# A nanobody against a DUF4258 protein: side chains at the interface

The starting design is a nanobody (VHH) modelled against a DUF4258 domain-containing protein from Archangium violaceum. It lies across a helical surface of the target and the neighbouring N-terminal loop.

Target sequence: MSPQPLSEGYSLSQHAQQRMRMRGIPLEAVCAALWYGRVVRTRDAEFYVIGHQEIRRYAHEGIDLTAYEGVHVVCTDEGHILTVYRNRDLSHLRPRRYRSHWHHRGQR

Starting nanobody: QVQLVESGGGLVQAGGSLRLSCAASGFTDDTLWDAWYRQAPGKEREWVAAIIAFIGPAKYADSVKGRFTISRDNAKNTVYLQMNSLKPEDTAVYYCYVMNNPTYWGQGTQVTVSA

Folding the sequences together gives this model.
């Protein structure tokens, strides 16, 4: 199950917007990854990724994600989108032990 | 320039209903991700409901499922939040939100639910 939207919402950095234009990734693909993507957390960022698993899972619910296969949205735990790209080879997303972003963010 | 203007807030008794509106102007295309957030006094802002045009059903926070309905009128470029069976716990400032860059927030509209 995808995480609920963050309390600050999501925003695209200028770098992410530039990458979307350069790579031909529309805003709808970004939205789909944030809603339905698996979350892979690293030390510095959260990755929202649509792969075959997400496509199959949501197809059972009548939601067609096939156009978004391989979309990666990289953002901070506060919802600031750092970059966006597409790569259908997900082997590079080997698990890492970065789960610290679940702690309460009200400590600042 | 882009503007989001909320309306429809007010004072209502528990069990009552309100409909919030968020009129969007200044966008070159239809908005894709529309959401409502709320912030009660002394609490962090929390997500309430969201809709993504043309993909999947609307999503809701657990605390409002079955009572609130988000909808969009594309002809008016307006997003609504229908709030039924209101509880005092729903008292908050409600903000509409459009994900873009920059992100756009409305000014907020107060909803107060009396016991």
């Amino acid at each position: 199950m995808s995480p609920q939207p963050l309390s600050e919402g999501y925003s695209l950095s200028q770098h992410a917007q530039q990458r979307m234009r350069m790579r031909g990734i529309p805003l709808e693909a970004v939205c789909a990854a944030l809603w339905y993507g698996r979350v892979v957390r690293t030390r510095d960022a959260e990755f929202y990724v649509i792969g075959h698993q997400e496509i199959r899972r949501y197809a059972h619910e009548g939601i067609d994600l096939t156009a978004y296969e391989g979309v990666h949205v990289v953002c901070t735990d506060e919802g600031h989108i750092l970059t966006v790209y597409r790569n259908r080879d997900l082997s590079h997303l080997r698990p890492r032990r970065y789960r610290s972003h679940w702690h309460h963010r009200g400590q600042r | 320039q882009v503007q989001l203007v909320e309306s429809g807030g007010g004072l209502v008794q528990a069990g009552g209903s309100l409909r919030l509106s968020c009129a969007a102007s200044g966008f070159t295309d239809d908005t894709l991700w529309d959401a409502w957030y709320r912030q009660a006094p002394g609490k962090e802002r929390e997500w309430v409901a969201a809709i993504i045009a043309f993909i999947g059903p609307a999503k809701y926070a657990d605390s409002v499922k079955g009572r609130f309905t988000i909808s969009r009128d594309n002809a008016k470029n307006t997003v609504y939040l229908q709030m039924n069976s209101l509880k005092p716990e729903d008292t908050a400032v409600y903000y509409c939100y459009v994900m873009n860059n920059p992100t756009y927030w409305g000014q907020g509209t107060q909803v107060t639910v009396s016991a």

Residues are numbered sequentially along each chain, not by an antibody scheme. From CDR1, L32 rests on target L27 and E28, while W33 meets target Y10, C31, L34 and W35. CDR2 gathers A50, I52 and K59 around target W35, with F54 against target E28 and I55 against target A32 and Y36. In CDR3, M99 touches target Y10 and L34, and N101 touches target L12 and Q17.

Along the target's N-terminal loop, nanobody Y37 hydrogen-bonds to the backbone of target L6, and nanobody Y97 and T103 to that of target Y10. The framework's W47 and W105 lie against target P5 and E8, respectively.

All structures here are predicted, and each outcome comes from comparing computed interfaces, not from measurement. Every step makes one mutation in the parent, the best nanobody up to that point.

## 1. W33F

The mutation W33F in CDR1 lowers predicted affinity, and the parent is kept. Tryptophan spans from Y10 in the target's loop to C31, L34 and W35 in its helix. Phenylalanine still meets target C31 and W35 but gives up Y10 and L34. New contacts, from nanobody W47 to target W35 and from nanobody K59 to target Y36, do not make up the difference. The smaller ring is probably too short to bridge loop and helix.

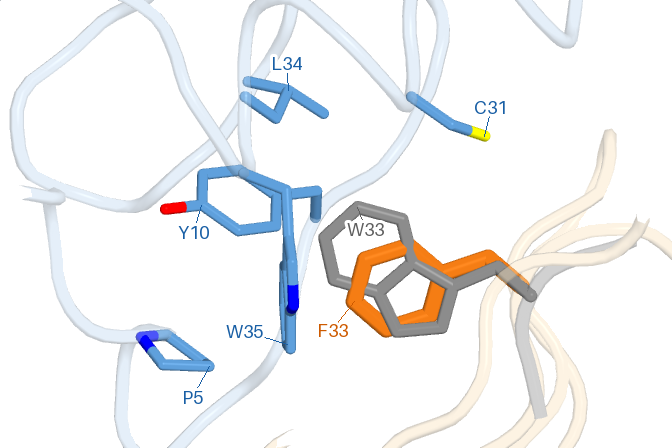
W33F beside target Y10, C31, L34 and W35, with the old side chain in gray, the new one in orange and target residues in blue. These views use one predicted model apiece and draw its polar contacts as dashes; the description keeps to bonds found in a majority of the models.

## 2. I52L

Predicted affinity is higher with I52L in CDR2, and this design becomes the parent. Both isomers lie against target W35. Nearby, nanobody I55 trades its contact with target Y36 for one with target I63. Leucine branches one carbon farther from the backbone than isoleucine, which may let the loop settle more comfortably, although the contacts alone do not establish the cause.

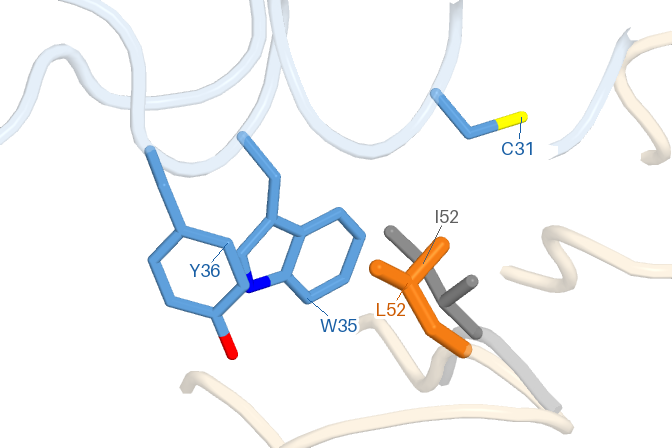
I52L with target C31, W35 and Y36.

## 3. W33I

W33I gives a much lower predicted affinity and is discarded. Where tryptophan joins target Y10 to the helix around L34, the isoleucine variant yields no reliable model of the complex, so its contacts cannot be described. Isoleucine is strongly hydrophobic, which suggests that this site also needs the breadth of a large, flat side chain.

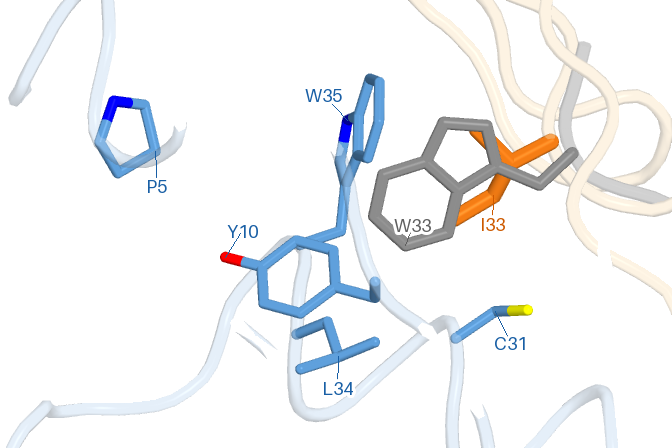
W33I among target Y10, C31, L34 and W35.

## 4. P57S

With P57S in CDR2, predicted affinity falls sharply, so proline stays. The proline only grazes target W35, Y36 and I63, whereas serine rests against W35 and forms a hydrogen bond with Y36. These added contacts do not explain the loss. One possibility is that proline, whose ring restricts the backbone, holds CDR2 in a shape that serves its neighbours.

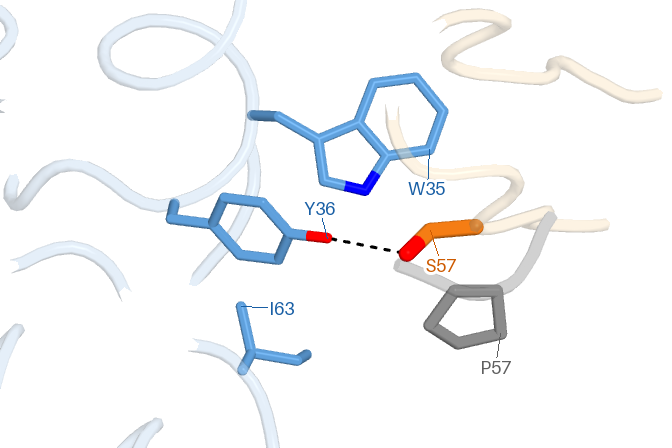
P57S near target W35, Y36 and I63.

## 5. I55K

The CDR2 mutation I55K leaves predicted affinity far below that of the parent, which is retained. Isoleucine leans on target I63, a pairing of aliphatic side chains. With lysine, the nanobody cannot be placed on the target with any certainty. A flexible, charged side chain is costly to remove from water and probably suits this nonpolar contact poorly.

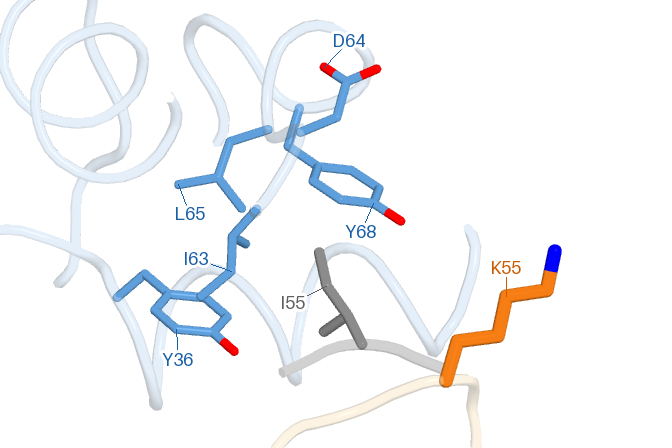
I55K with target Y36, I63, D64, L65 and Y68.

## 6. W33T

Predicted affinity is much lower for W33T, and the parent stands. No dependable binding arrangement emerges to replace the one in which tryptophan covers target Y10, C31, L34 and W35. Threonine is small, polar and, like isoleucine, branched next to the backbone. Since phenylalanine costs less than either, aromatic surface appears to be what matters here.

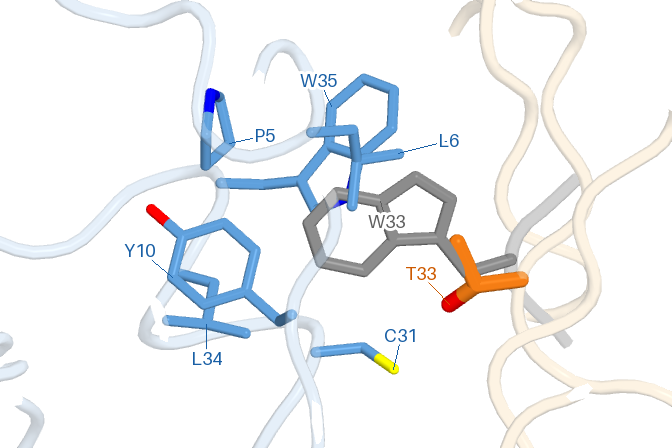
W33T alongside target P5, L6, Y10, C31, L34 and W35.

## 7. Y97H

Y97H, at the base of CDR3, lowers predicted affinity and is not carried forward. Histidine preserves both of tyrosine's interactions, lying against target G9 and hydrogen-bonding to the backbone of target Y10. Nanobody W47 even gains target Q4, and nanobody T103 gains packing against target Y10 and S11. The contacts therefore leave the result unexplained, though the smaller, more polar ring may cover the loop less well.

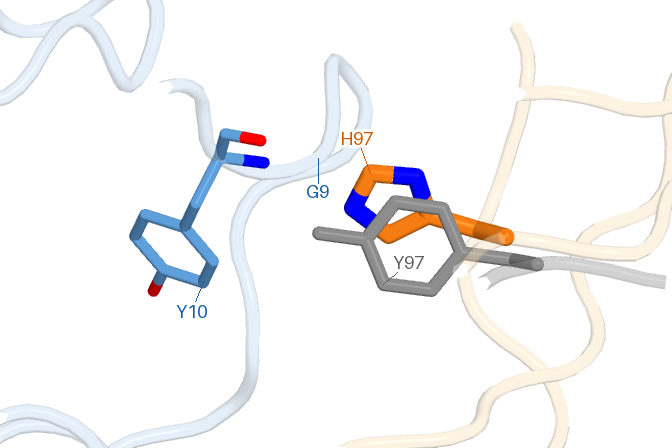
Y97H next to target G9 and Y10.

## 8. F54Y

A large drop in predicted affinity follows F54Y in CDR2, so phenylalanine remains. In the parent, its ring lies on the target helix at E28 and C31. Tyrosine adds only a hydroxyl, yet the modelled complex becomes too uncertain to interpret. The ring's tip may have no room for another atom, or no partner for a polar group.

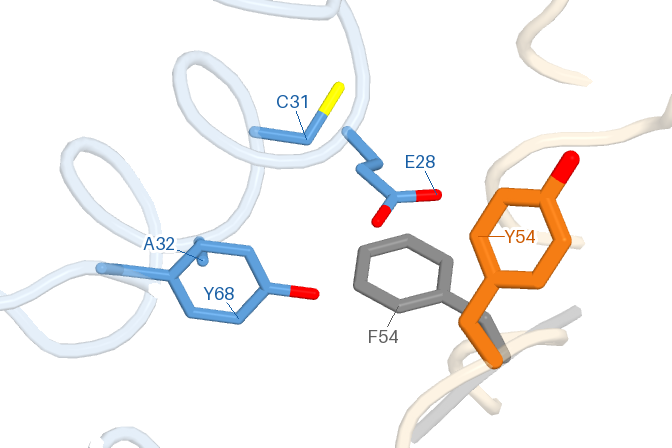
F54Y with target E28, C31, A32 and Y68.

## 9. M99F

M99F in CDR3 raises predicted affinity, and the new parent carries it together with I52L. Methionine touches target Y10 and L34. Phenylalanine keeps both and also reaches target L12, L27, V30, C31 and I81, a largely nonpolar cluster drawn from loop, helix and strand. In CDR2, L52 gains target C31 and F54 gains target Y68. The broad, rigid ring probably fills a hydrophobic pocket that the slender methionine occupies only in part.

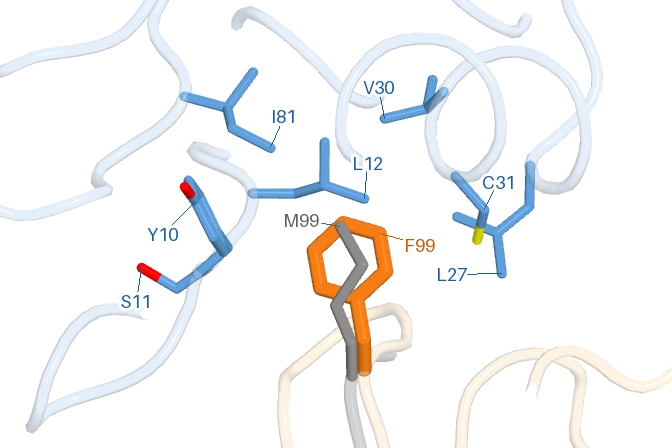
M99F among target Y10, L12, L27, V30, C31 and I81.

## 10. L32S

Predicted affinity is far lower after L32S in CDR1, and the mutation is dropped. Leucine lies against target L27 and E28, while serine merely brushes target C31. Nanobody F54 also loses target Y68. The short, polar serine seems unable to replace leucine's hydrocarbon surface on this part of the helix.

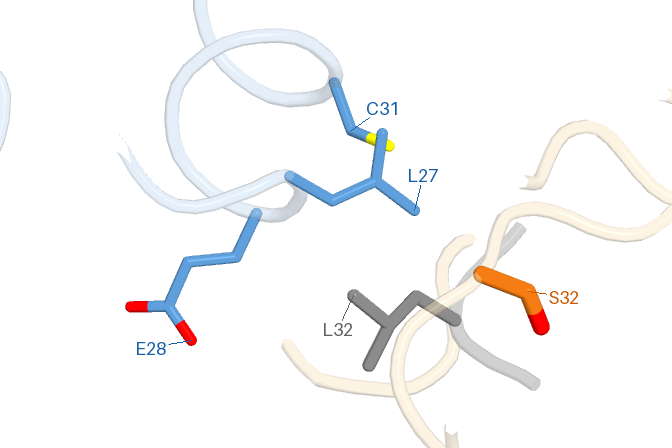
L32S near target L27, E28 and C31.

## 11. W33I

Made this time in the parent containing F99, W33I again gives a much lower predicted affinity and is rejected. Here the complex can be inspected: isoleucine retains target C31 and W35 but loses Y10 and L34. Nanobody L52 and F54 both part from target C31, and F54 from target Y68 as well. Nanobody P57 gains a backbone hydrogen bond to target W35 and a contact with target Y36, without offsetting the loss. Although F99 also touches target Y10 and L34, it apparently cannot stand in for the tryptophan.

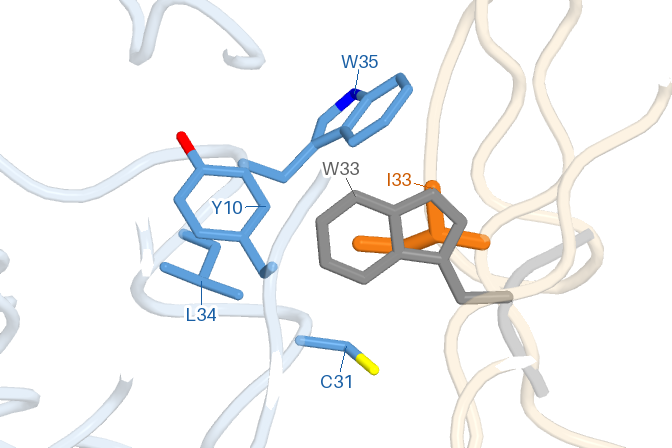
W33I with target Y10, C31, L34 and W35.

## 12. F99N

F99N sends predicted affinity steeply down, and the parent keeps its phenylalanine. That ring sits among target side chains including L12, L27, V30 and I81, whereas the asparagine variant has no trustworthy placement on the target. A small amide would probably leave the pocket underfilled and find few hydrogen-bond partners. The order of phenylalanine, then methionine, then asparagine fits a preference for nonpolar bulk.

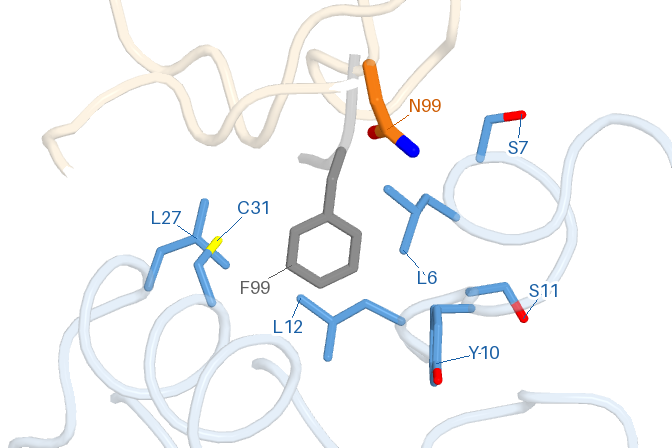
F99N beside target Y10, S11, L12, L27 and C31.

## 13. I51L

Predicted affinity is essentially unchanged by I51L in CDR2, so the parent is not replaced. Either side chain makes only glancing contact with target W35. The same exchange matters at neighbouring position 52, presumably because that residue bears directly on the target.

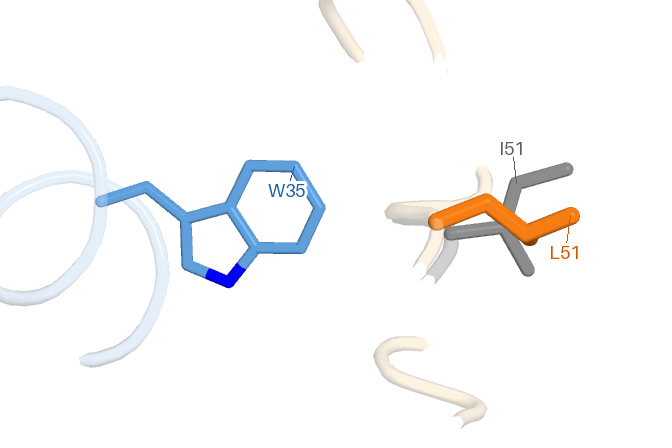
I51L and target W35.

## 14. L52V

With L52V, predicted affinity is much lower, and leucine is retained. Leucine reaches target C31 and W35, but valine reaches only W35. Nanobody I55 leaves target I63 for A32 and Y36, its partners in the starting design, and nanobody F54 loses target Y68. Valine and isoleucine both branch next to the backbone, and both fare worse than leucine. Bulk farther out along the side chain may help seat CDR2 as a whole.

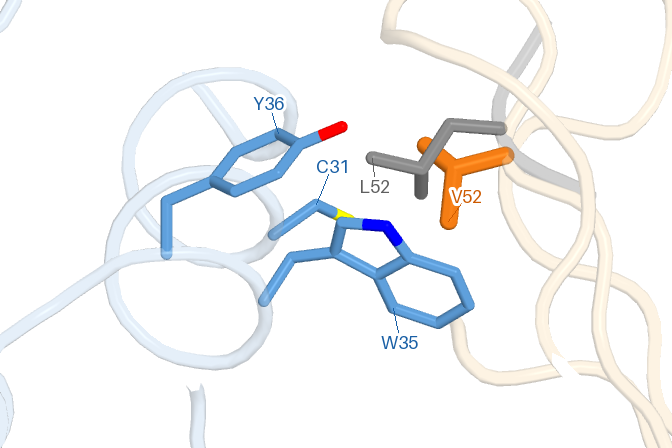
L52V against target C31, W35 and Y36.

## 15. N100K

N100K in CDR3 leaves predicted affinity about level and is not adopted. Asparagine skims target L12 and L27, and lysine skims only L27. Despite adjoining F99, this position seems peripheral enough to accept a longer, charged side chain.

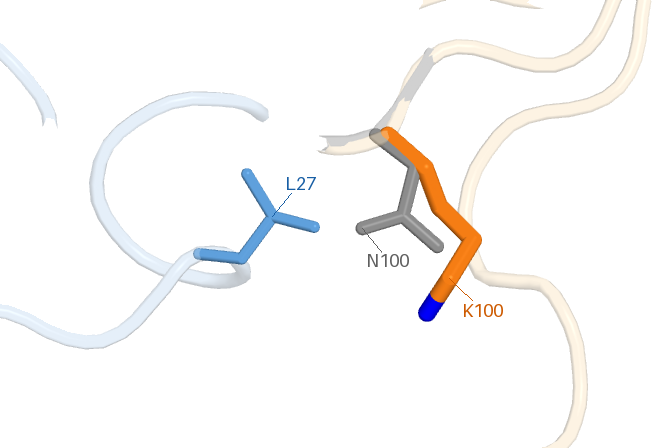
N100K near target L27.

## 16. A50F

The mutation A50F in CDR2 greatly lowers predicted affinity, and alanine stays. Its methyl group already touches target W35, and the phenylalanine variant gives no well-defined complex. Crowding is a likely cause, since a ring in the space of a methyl could hold the two surfaces apart.

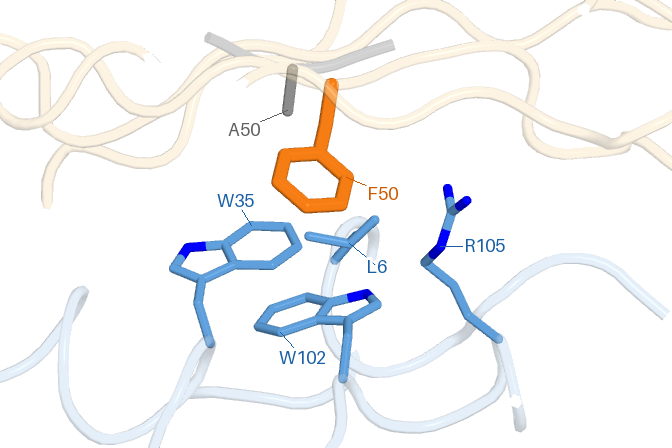
A50F with target L6, W35, W102 and R105.

## The resulting design

The best design carries I52L and M99F. Its predicted affinity is far higher than that of the starting nanobody, and its interface is modelled with confidence.

Final nanobody: QVQLVESGGGLVQAGGSLRLSCAASGFTDDTLWDAWYRQAPGKEREWVAAILAFIGPAKYADSVKGRFTISRDNAKNTVYLQMNSLKPEDTAVYYCYVFNNPTYWGQGTQVTVSA

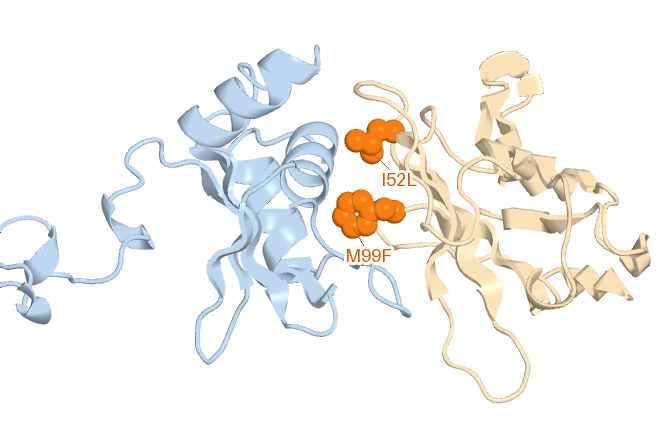
The whole final complex, with the target in pale blue, the nanobody in pale orange and the changed side chains, L52 and F99, as orange spheres.

## What this target wants from a binder

The predictions favor closely fitted hydrophobic side chains on the target's helix and between that helix and the N-terminal loop. Two nanobody aromatics are central: F99 in the pocket lined by target Y10, L12, L27, V30, C31, L34 and I81, and W33 reaching from target Y10 to W35. Every smaller replacement tried at either position has lower predicted affinity.

Around them, the models prefer leucine at nanobody positions 32 and 52, phenylalanine at 54, isoleucine at 55, a small alanine at 50 and proline at 57. The target's loop is held through backbone hydrogen bonds from nanobody Y37, Y97 and T103. Of these, only position 97 is varied, and tyrosine is favored over histidine. Nanobody positions 51 and 100 each tolerate the one mutation tried.

The changes to avoid, on these predictions, are polar or charged groups at the nonpolar contacts, even a hydroxyl on F54, along with a shorter side chain at 52 and a bulky ring at 50. Extra contacts alone do not ensure higher predicted affinity: the size and shape of each side chain have to suit its site.